User: The target is a glutaredoxin domain-containing protein from Bacillaceae, possibly just one domain of it, and the binder is a nanobody.

Target sequence: MIMNTKVVIYTAEGCSFCIKQKEWLDNHSIEYKEKKVEFEKNRQELLEKKVLGVPYTIIKIEDEPNEITVAGFKLNKLESLLLED

Starting nanobody: QVQLQESGGGLVQAGGSLRLSCAASGSISSIKAMGWYRQAPGKEREFVAGILIDGVDLYADSVKGRFTISRDNAKNTVYLQMNSLKPEDTAVYYCAVTDRLSLRALLRPRSSDLYWGQGTQVTVSS

Co-folded model of the target and the binder:
Amino acid sequence: MIMNTKVVIYTAEGCSFCIKQKEWLDNHSIEYKEKKVEFEKNRQELLEKKVLGVPYTIIKIEDEPNEITVAGFKLNKLESLLLED
Amino acid sequence: QVQLQESGGGLVQAGGSLRLSCAASGSISSIKAMGWYRQAPGKEREFVAGILIDGVDLYADSVKGRFTISRDNAKNTVYLQMNSLKPEDTAVYYCAVTDRLSLRALLRPRSSDLYWGQGTQVTVSS
């Protein structure tokens, strides 16, 4: 159960790995907020974080003070973070 | 019962390095995930880094690029190499282990699946 987890994914038009990651999230019924870098605000947020590519995923878990970030298309890591074993 | 032996803490100048070790032993049949946490005075304990038995790792954003987690599976030992230390890294550092193959298990603050070490003090002076 993925209660109390908030997922944000930064994506770009034409990003095949972004499409694959969104499909994976949808297939597992994981709710997420998509931030498209075509909107300037979202692109600036990534630049401030010194992030050079998409997909870029931010995971906030209730009661964990630190945000967890995943750069790139890393299904093994996402599975371990977002799915029950 | 699992026993954890932490070592490597101490006093260091800002910009310096420390290497923490945590060796696990006892009745747990397989240690599939290991992690480091820290708690500064007056603050909640927070996740620092974790690593699965297959080498998949995860870092808190505040330590990425400065800290490196690794493990020696033959010795059931996890290490935390801490470089470019800052005064804000000052805390008691705790090791924890679990028999679940899951990074999420390391991040849930109320998981009863975790076996905790006693903590080792790291102090970074300016």

Where is the binding site?

Model: It spans the target's helical residues Asn76, Lys77, Ser80 and Leu81, strand residues including Ile61, Ile68 and Thr69, and loop residues including Asp63, Glu64, Asn66 and Asp85. All structures and binding effects here are inferred by computation, not observed. Numbering is sequential along each chain rather than by an antibody scheme. Each design makes a swap in the template, the best nanobody so far, and is compared with it.

User: What does Leu52Asp do in CDR2?

Model: The design is inferior by the score and is set aside. The binder's Leu52 only grazes target Ser80, yet with aspartate there is no reliable model of the complex. A negative charge may be unwelcome near this acidic target, but that slight contact explains little.

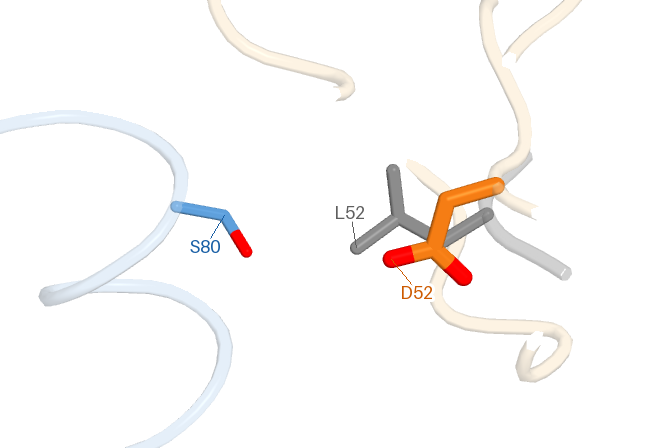
Leu52Asp beside target Ser80, with the old side chain gray, the new one orange and target residues blue. Only one of the repeated predictions is pictured each time, with dashes for its possible hydrogen bonds; only those that persist from model to model count as bonds in the text.

User: And Arg100Asn, in CDR3?

Model: The modelled interface deteriorates sharply, so arginine stays. The binder's Arg100 lies against target Asp85 and forms a salt bridge with it. Asparagine is shorter and uncharged, and no dependable pose emerges, which suggests that the charge pair helps anchor the loop.

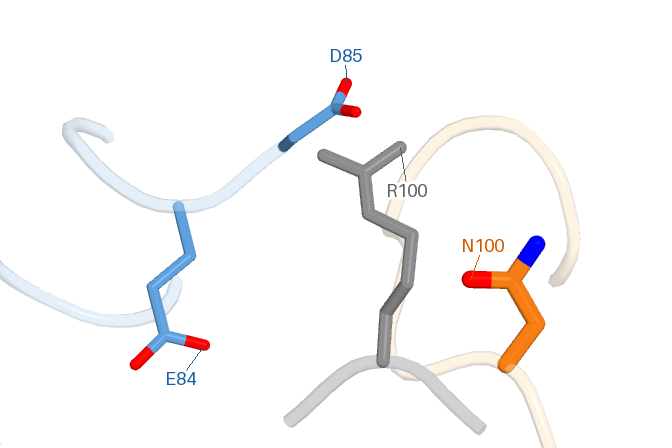
Arg100Asn with target Glu84 and Asp85.

User: How does Leu107Phe fare in the same loop?

Model: It is about level by the score, and the template is unchanged. Leucine rests on target Ile61 and Ile68; phenylalanine keeps those contacts and reaches target Glu64 and Asn66. Elsewhere, the backbone of binder Leu101 gains a hydrogen bond to target Asp85, while binder Leu58 loses target Leu81. The gains and losses may cancel.

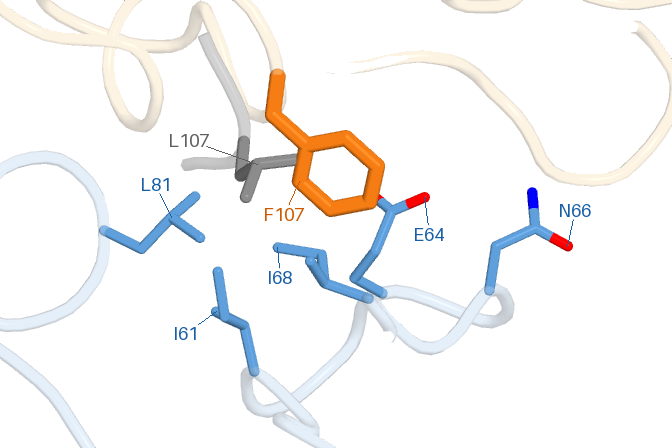
Leu107Phe with target Ile61, Glu64, Asn66, Ile68 and Leu81.

User: What about Ser102Tyr, also in CDR3?

Model: By the score it is inferior, and serine stays. The binder's Ser102 hydrogen-bonds to the backbone of target Ser80 and sits against target Asp85. With tyrosine the complex cannot be placed with confidence, perhaps because a large ring does not fit where the loop runs so close to the target.

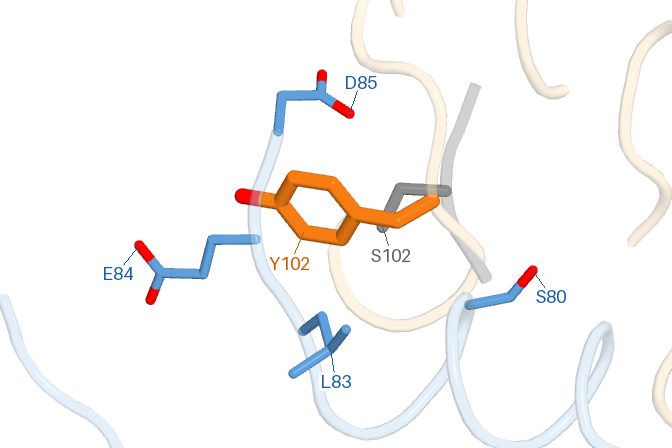
Ser102Tyr with target Ser80, Leu83, Glu84 and Asp85.

User: What happens with Arg108Ser, further along CDR3?

Model: The modelled interface improves, and this design becomes the template. The arginine has no consistent contact with the target, and serine just brushes target Ile61. Binder Asp61, in the framework, now also settles against target Thr69. Removing a long, unpartnered side chain may let the nanobody seat better, though this is an inference.

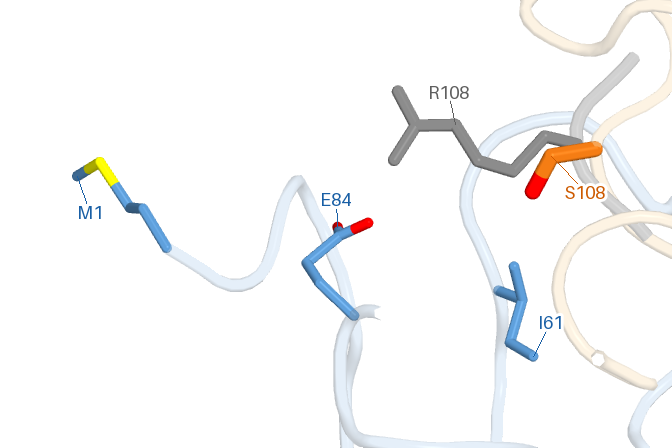
Arg108Ser with target Met1, Ile61 and Glu84.

User: And Leu101Pro in CDR3?

Model: The score is essentially unchanged, so the swap is not kept. Leucine lightly touches target Ser80 and Asp85, while proline rests against Asp85. Proline restricts the backbone, and the loop seems to accept that without profiting from it.

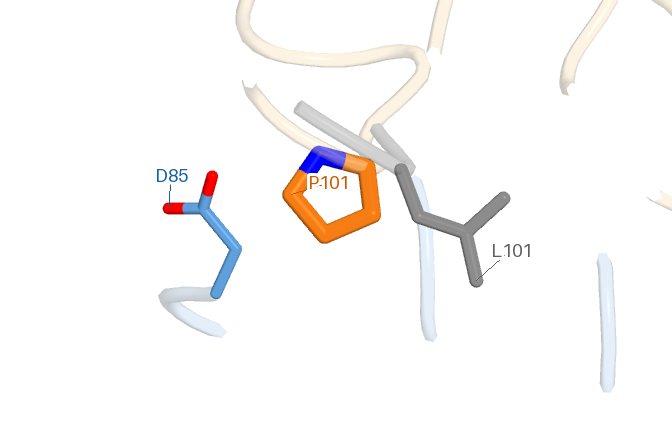
Leu101Pro beside target Asp85.

User: What does Ser102His do?

Model: This design is inferior by the score and is dropped. In the current template, serine simply sits against target Asp85. Histidine keeps that contact, leans on target Ser80 and hydrogen-bonds to the backbone of target Ser80 and Leu83. However, binder Arg100 no longer packs against Asp85, so the larger residue may make its contacts at a neighbour's expense.

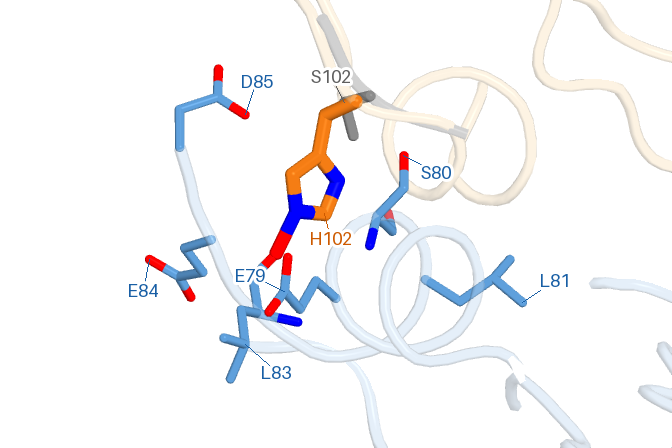
Ser102His with target Glu79, Ser80, Leu81, Leu83, Glu84 and Asp85.

User: And Ser102Asp?

Model: The modelled interface deteriorates badly, with no trustworthy pose, and serine remains. Aspartate would put a negative charge where serine meets target Asp85, making repulsion likely. Taken with tyrosine and histidine, this suggests the position suits a small, neutral side chain.

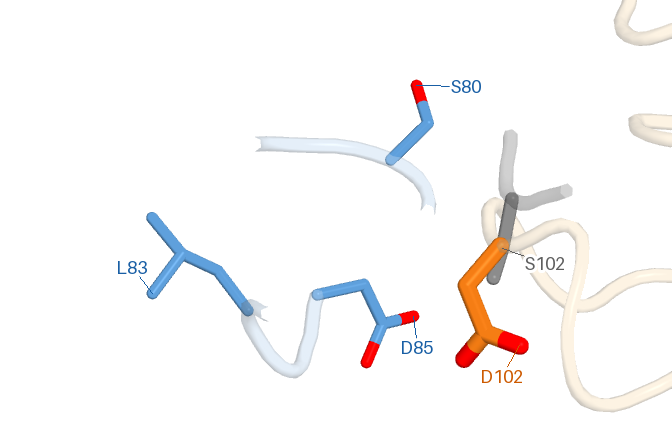
Ser102Asp with target Ser80, Leu83 and Asp85.

User: How about Leu103Gly, next door?

Model: It is inferior by the score, so leucine is retained. Binder Leu103 covers target Ser80 and Leu81, and its backbone hydrogen-bonds to Ser80. Glycine still makes a backbone bond but has no side chain to cover the helix, and binder Leu58 also loses target Ile68. New framework contacts with target Glu64, Pro65 and Asn66 apparently cannot replace the lost hydrophobic packing.

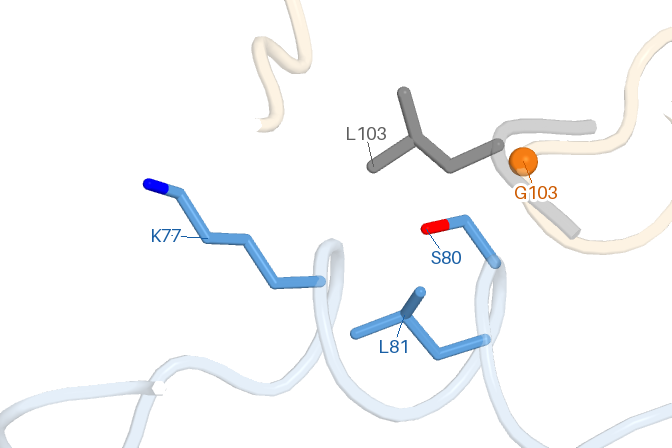
Leu103Gly with target Lys77, Ser80 and Leu81.

User: What comes of Leu52Phe in CDR2?

Model: The design is far inferior by the score and is discarded. Leucine's light touch on target Ser80 gives way to a complex that cannot be modelled reliably. Since both aspartate and a hydrophobic ring fare poorly, leucine's particular shape may matter, perhaps in supporting the binder's own loops.

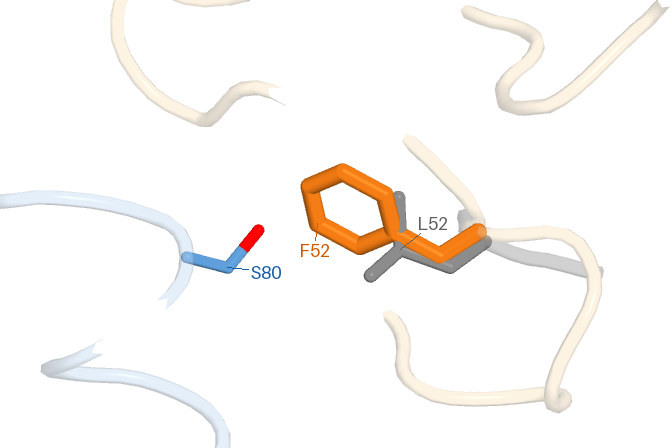
Leu52Phe laid onto the earlier design's pose, beside target Ser80.

User: What does Leu107Phe do now that the template carries Ser108?

Model: Here the modelled interface deteriorates, and leucine stays. Leucine already reaches target Ile61, Glu64 and Ile68 in this template. The ring adds target Met3 and the framework gains contacts, but binder Arg100 stops packing against target Asp85. Extra bulk may shift CDR3, and the effect of a swap seems to depend on its neighbours.

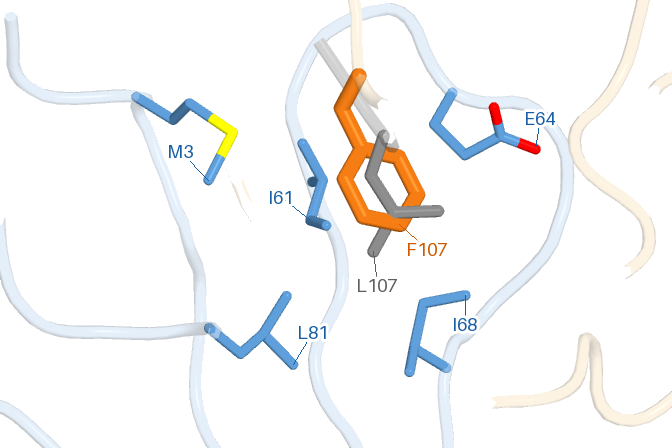
Leu107Phe with target Met3, Ile61, Glu64, Ile68 and Leu81.

User: And Leu58His, in CDR2?

Model: The modelled interface deteriorates greatly, so the template stands. Histidine rests on target Ile68 as leucine does, but binder Glu46 and Phe47 lose their hydrogen bonds to target Asn66 and Glu64, respectively, and binder Asp61 leaves target Thr69. A polar ring probably suits this hydrophobic spot poorly and unsettles the nearby framework contacts.

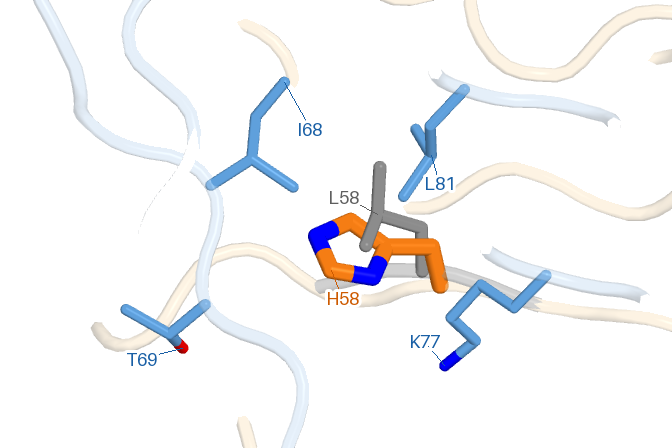
Leu58His with target Ile68, Thr69, Lys77 and Leu81.

User: How does Val56Ile fare in that loop?

Model: It is superior by the score and joins Ser108 in the template. Valine lies against target Lys77, whereas the slightly larger isoleucine only skims target Asn76 and Lys77. Binder Glu46 also comes near target Glu64, a pairing of like charges. These contacts do not account for the gain.

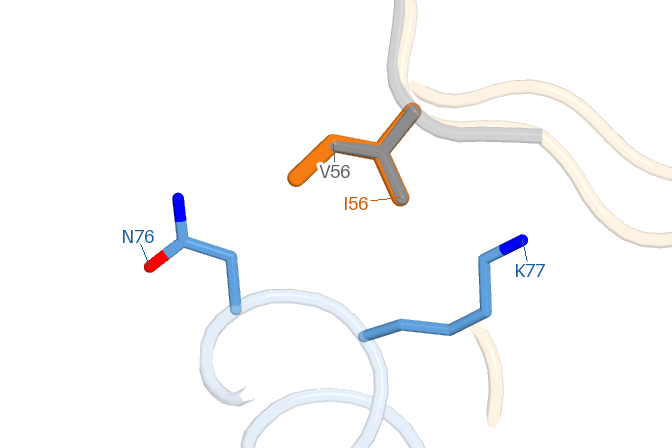
Val56Ile with target Asn76 and Lys77.

User: What about Leu58Ser?

Model: That design is inferior by the score and is not carried forward. Leucine packs against target Ile68, while serine hardly reaches target Ile68 or Leu81. The framework gains contacts, but binder Pro109 and Arg110 lose theirs with target Asp63. As with histidine, a polar residue seems a poor substitute for leucine on this nonpolar patch.

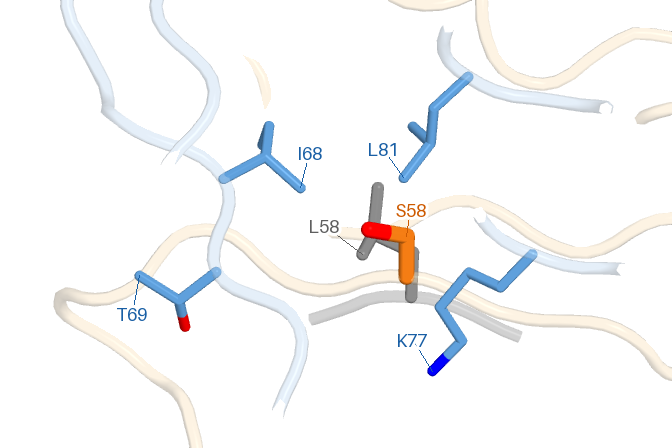
Leu58Ser with target Ile68, Thr69, Lys77 and Leu81.

User: And Leu52Asn?

Model: The modelled interface deteriorates, and Leu52 is kept. Asparagine grazes target Ser80 just as leucine does, so the differences lie elsewhere. Binder Asp57 gains a salt bridge to target Lys77, but binder Leu58 loses target Ile68 and binder Leu103 loses target Leu81. This fits the idea that Leu52 helps position the residues that do the hydrophobic packing.

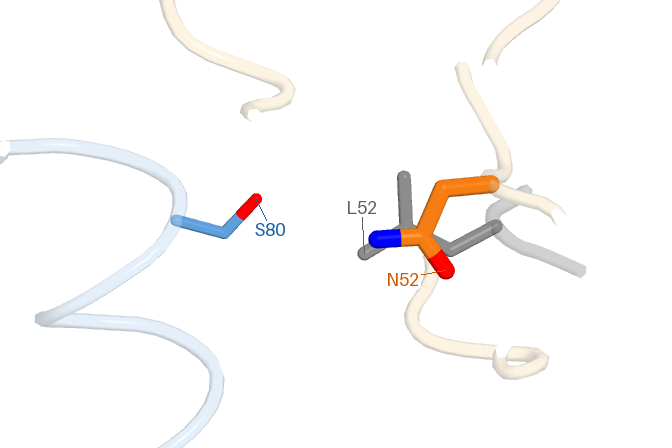
Leu52Asn beside target Ser80.

User: What does Asp113Asn do in CDR3?

Model: The design is superior by the score and becomes the template. Neither side chain has a lasting contact with the target, though binder Glu46 is no longer close to target Glu64. Removing a negative charge may ease the approach to an acidic target, or may alter the loop's shape; direct contacts cannot settle which.

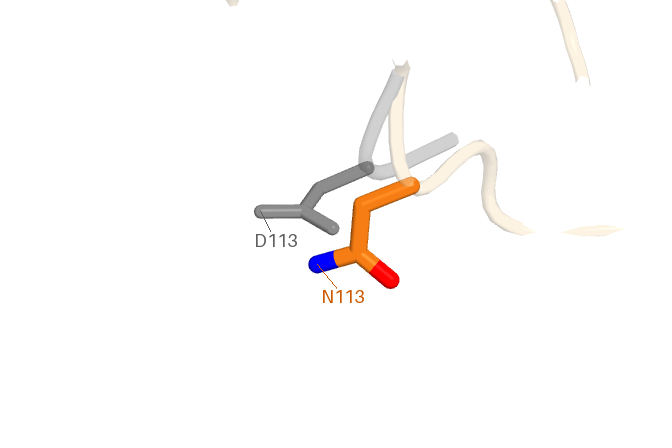
Asp113Asn, with no target residue close enough to be drawn.

User: Which design is best overall?

Model: The one combining Val56Ile, Arg108Ser and Asp113Asn. It is far superior to the start by the score, and its interface is predicted with confidence, although whether it really binds is unknown.

Final nanobody: QVQLQESGGGLVQAGGSLRLSCAASGSISSIKAMGWYRQAPGKEREFVAGILIDGIDLYADSVKGRFTISRDNAKNTVYLQMNSLKPEDTAVYYCAVTDRLSLRALLSPRSSNLYWGQGTQVTVSS

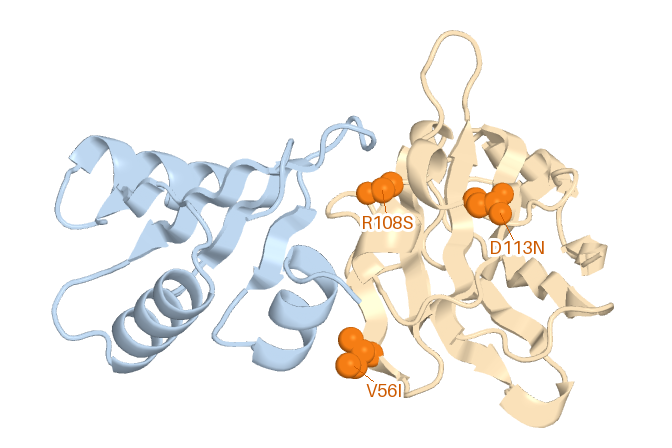
The whole final complex, with the target pale blue, the binder pale orange and the side chains that differ from the start as orange spheres.

User: So what does this target want from a binder?

Model: The predictions favor aliphatic side chains over the target's hydrophobic patch: binder Leu58 on Ile68 and Leu81, binder Leu103 on Ser80 and Leu81, and binder Leu107 on Ile61 and Ile68. They also favor a long, positive residue at binder position 100 to pair with target Asp85, a small neutral one at 102, and leucine at 52 despite its slight contact.

Polar contacts surround that patch in the final model. Binder Asp57 pairs with target Lys77 and binder Arg110 with target Asp63. Binder Arg104 hydrogen-bonds to target Thr5, Ser80 and Leu81, while the framework's Glu46, Phe47, Asp61 and Lys64 hold the target's stretch from Glu64 to Thr69. No swap tests these residues individually.

The predicted gains come from the margins, with isoleucine at binder position 56, serine at 108 and asparagine at 113. The predictions argue against negative charge facing target Asp85, polar residues at binder position 58, removing the side chain at 103, and rings at 52 or 102, while phenylalanine at 107 is neutral at best. They favor keeping the central packing and the Arg100 salt bridge intact over adding contacts with larger side chains.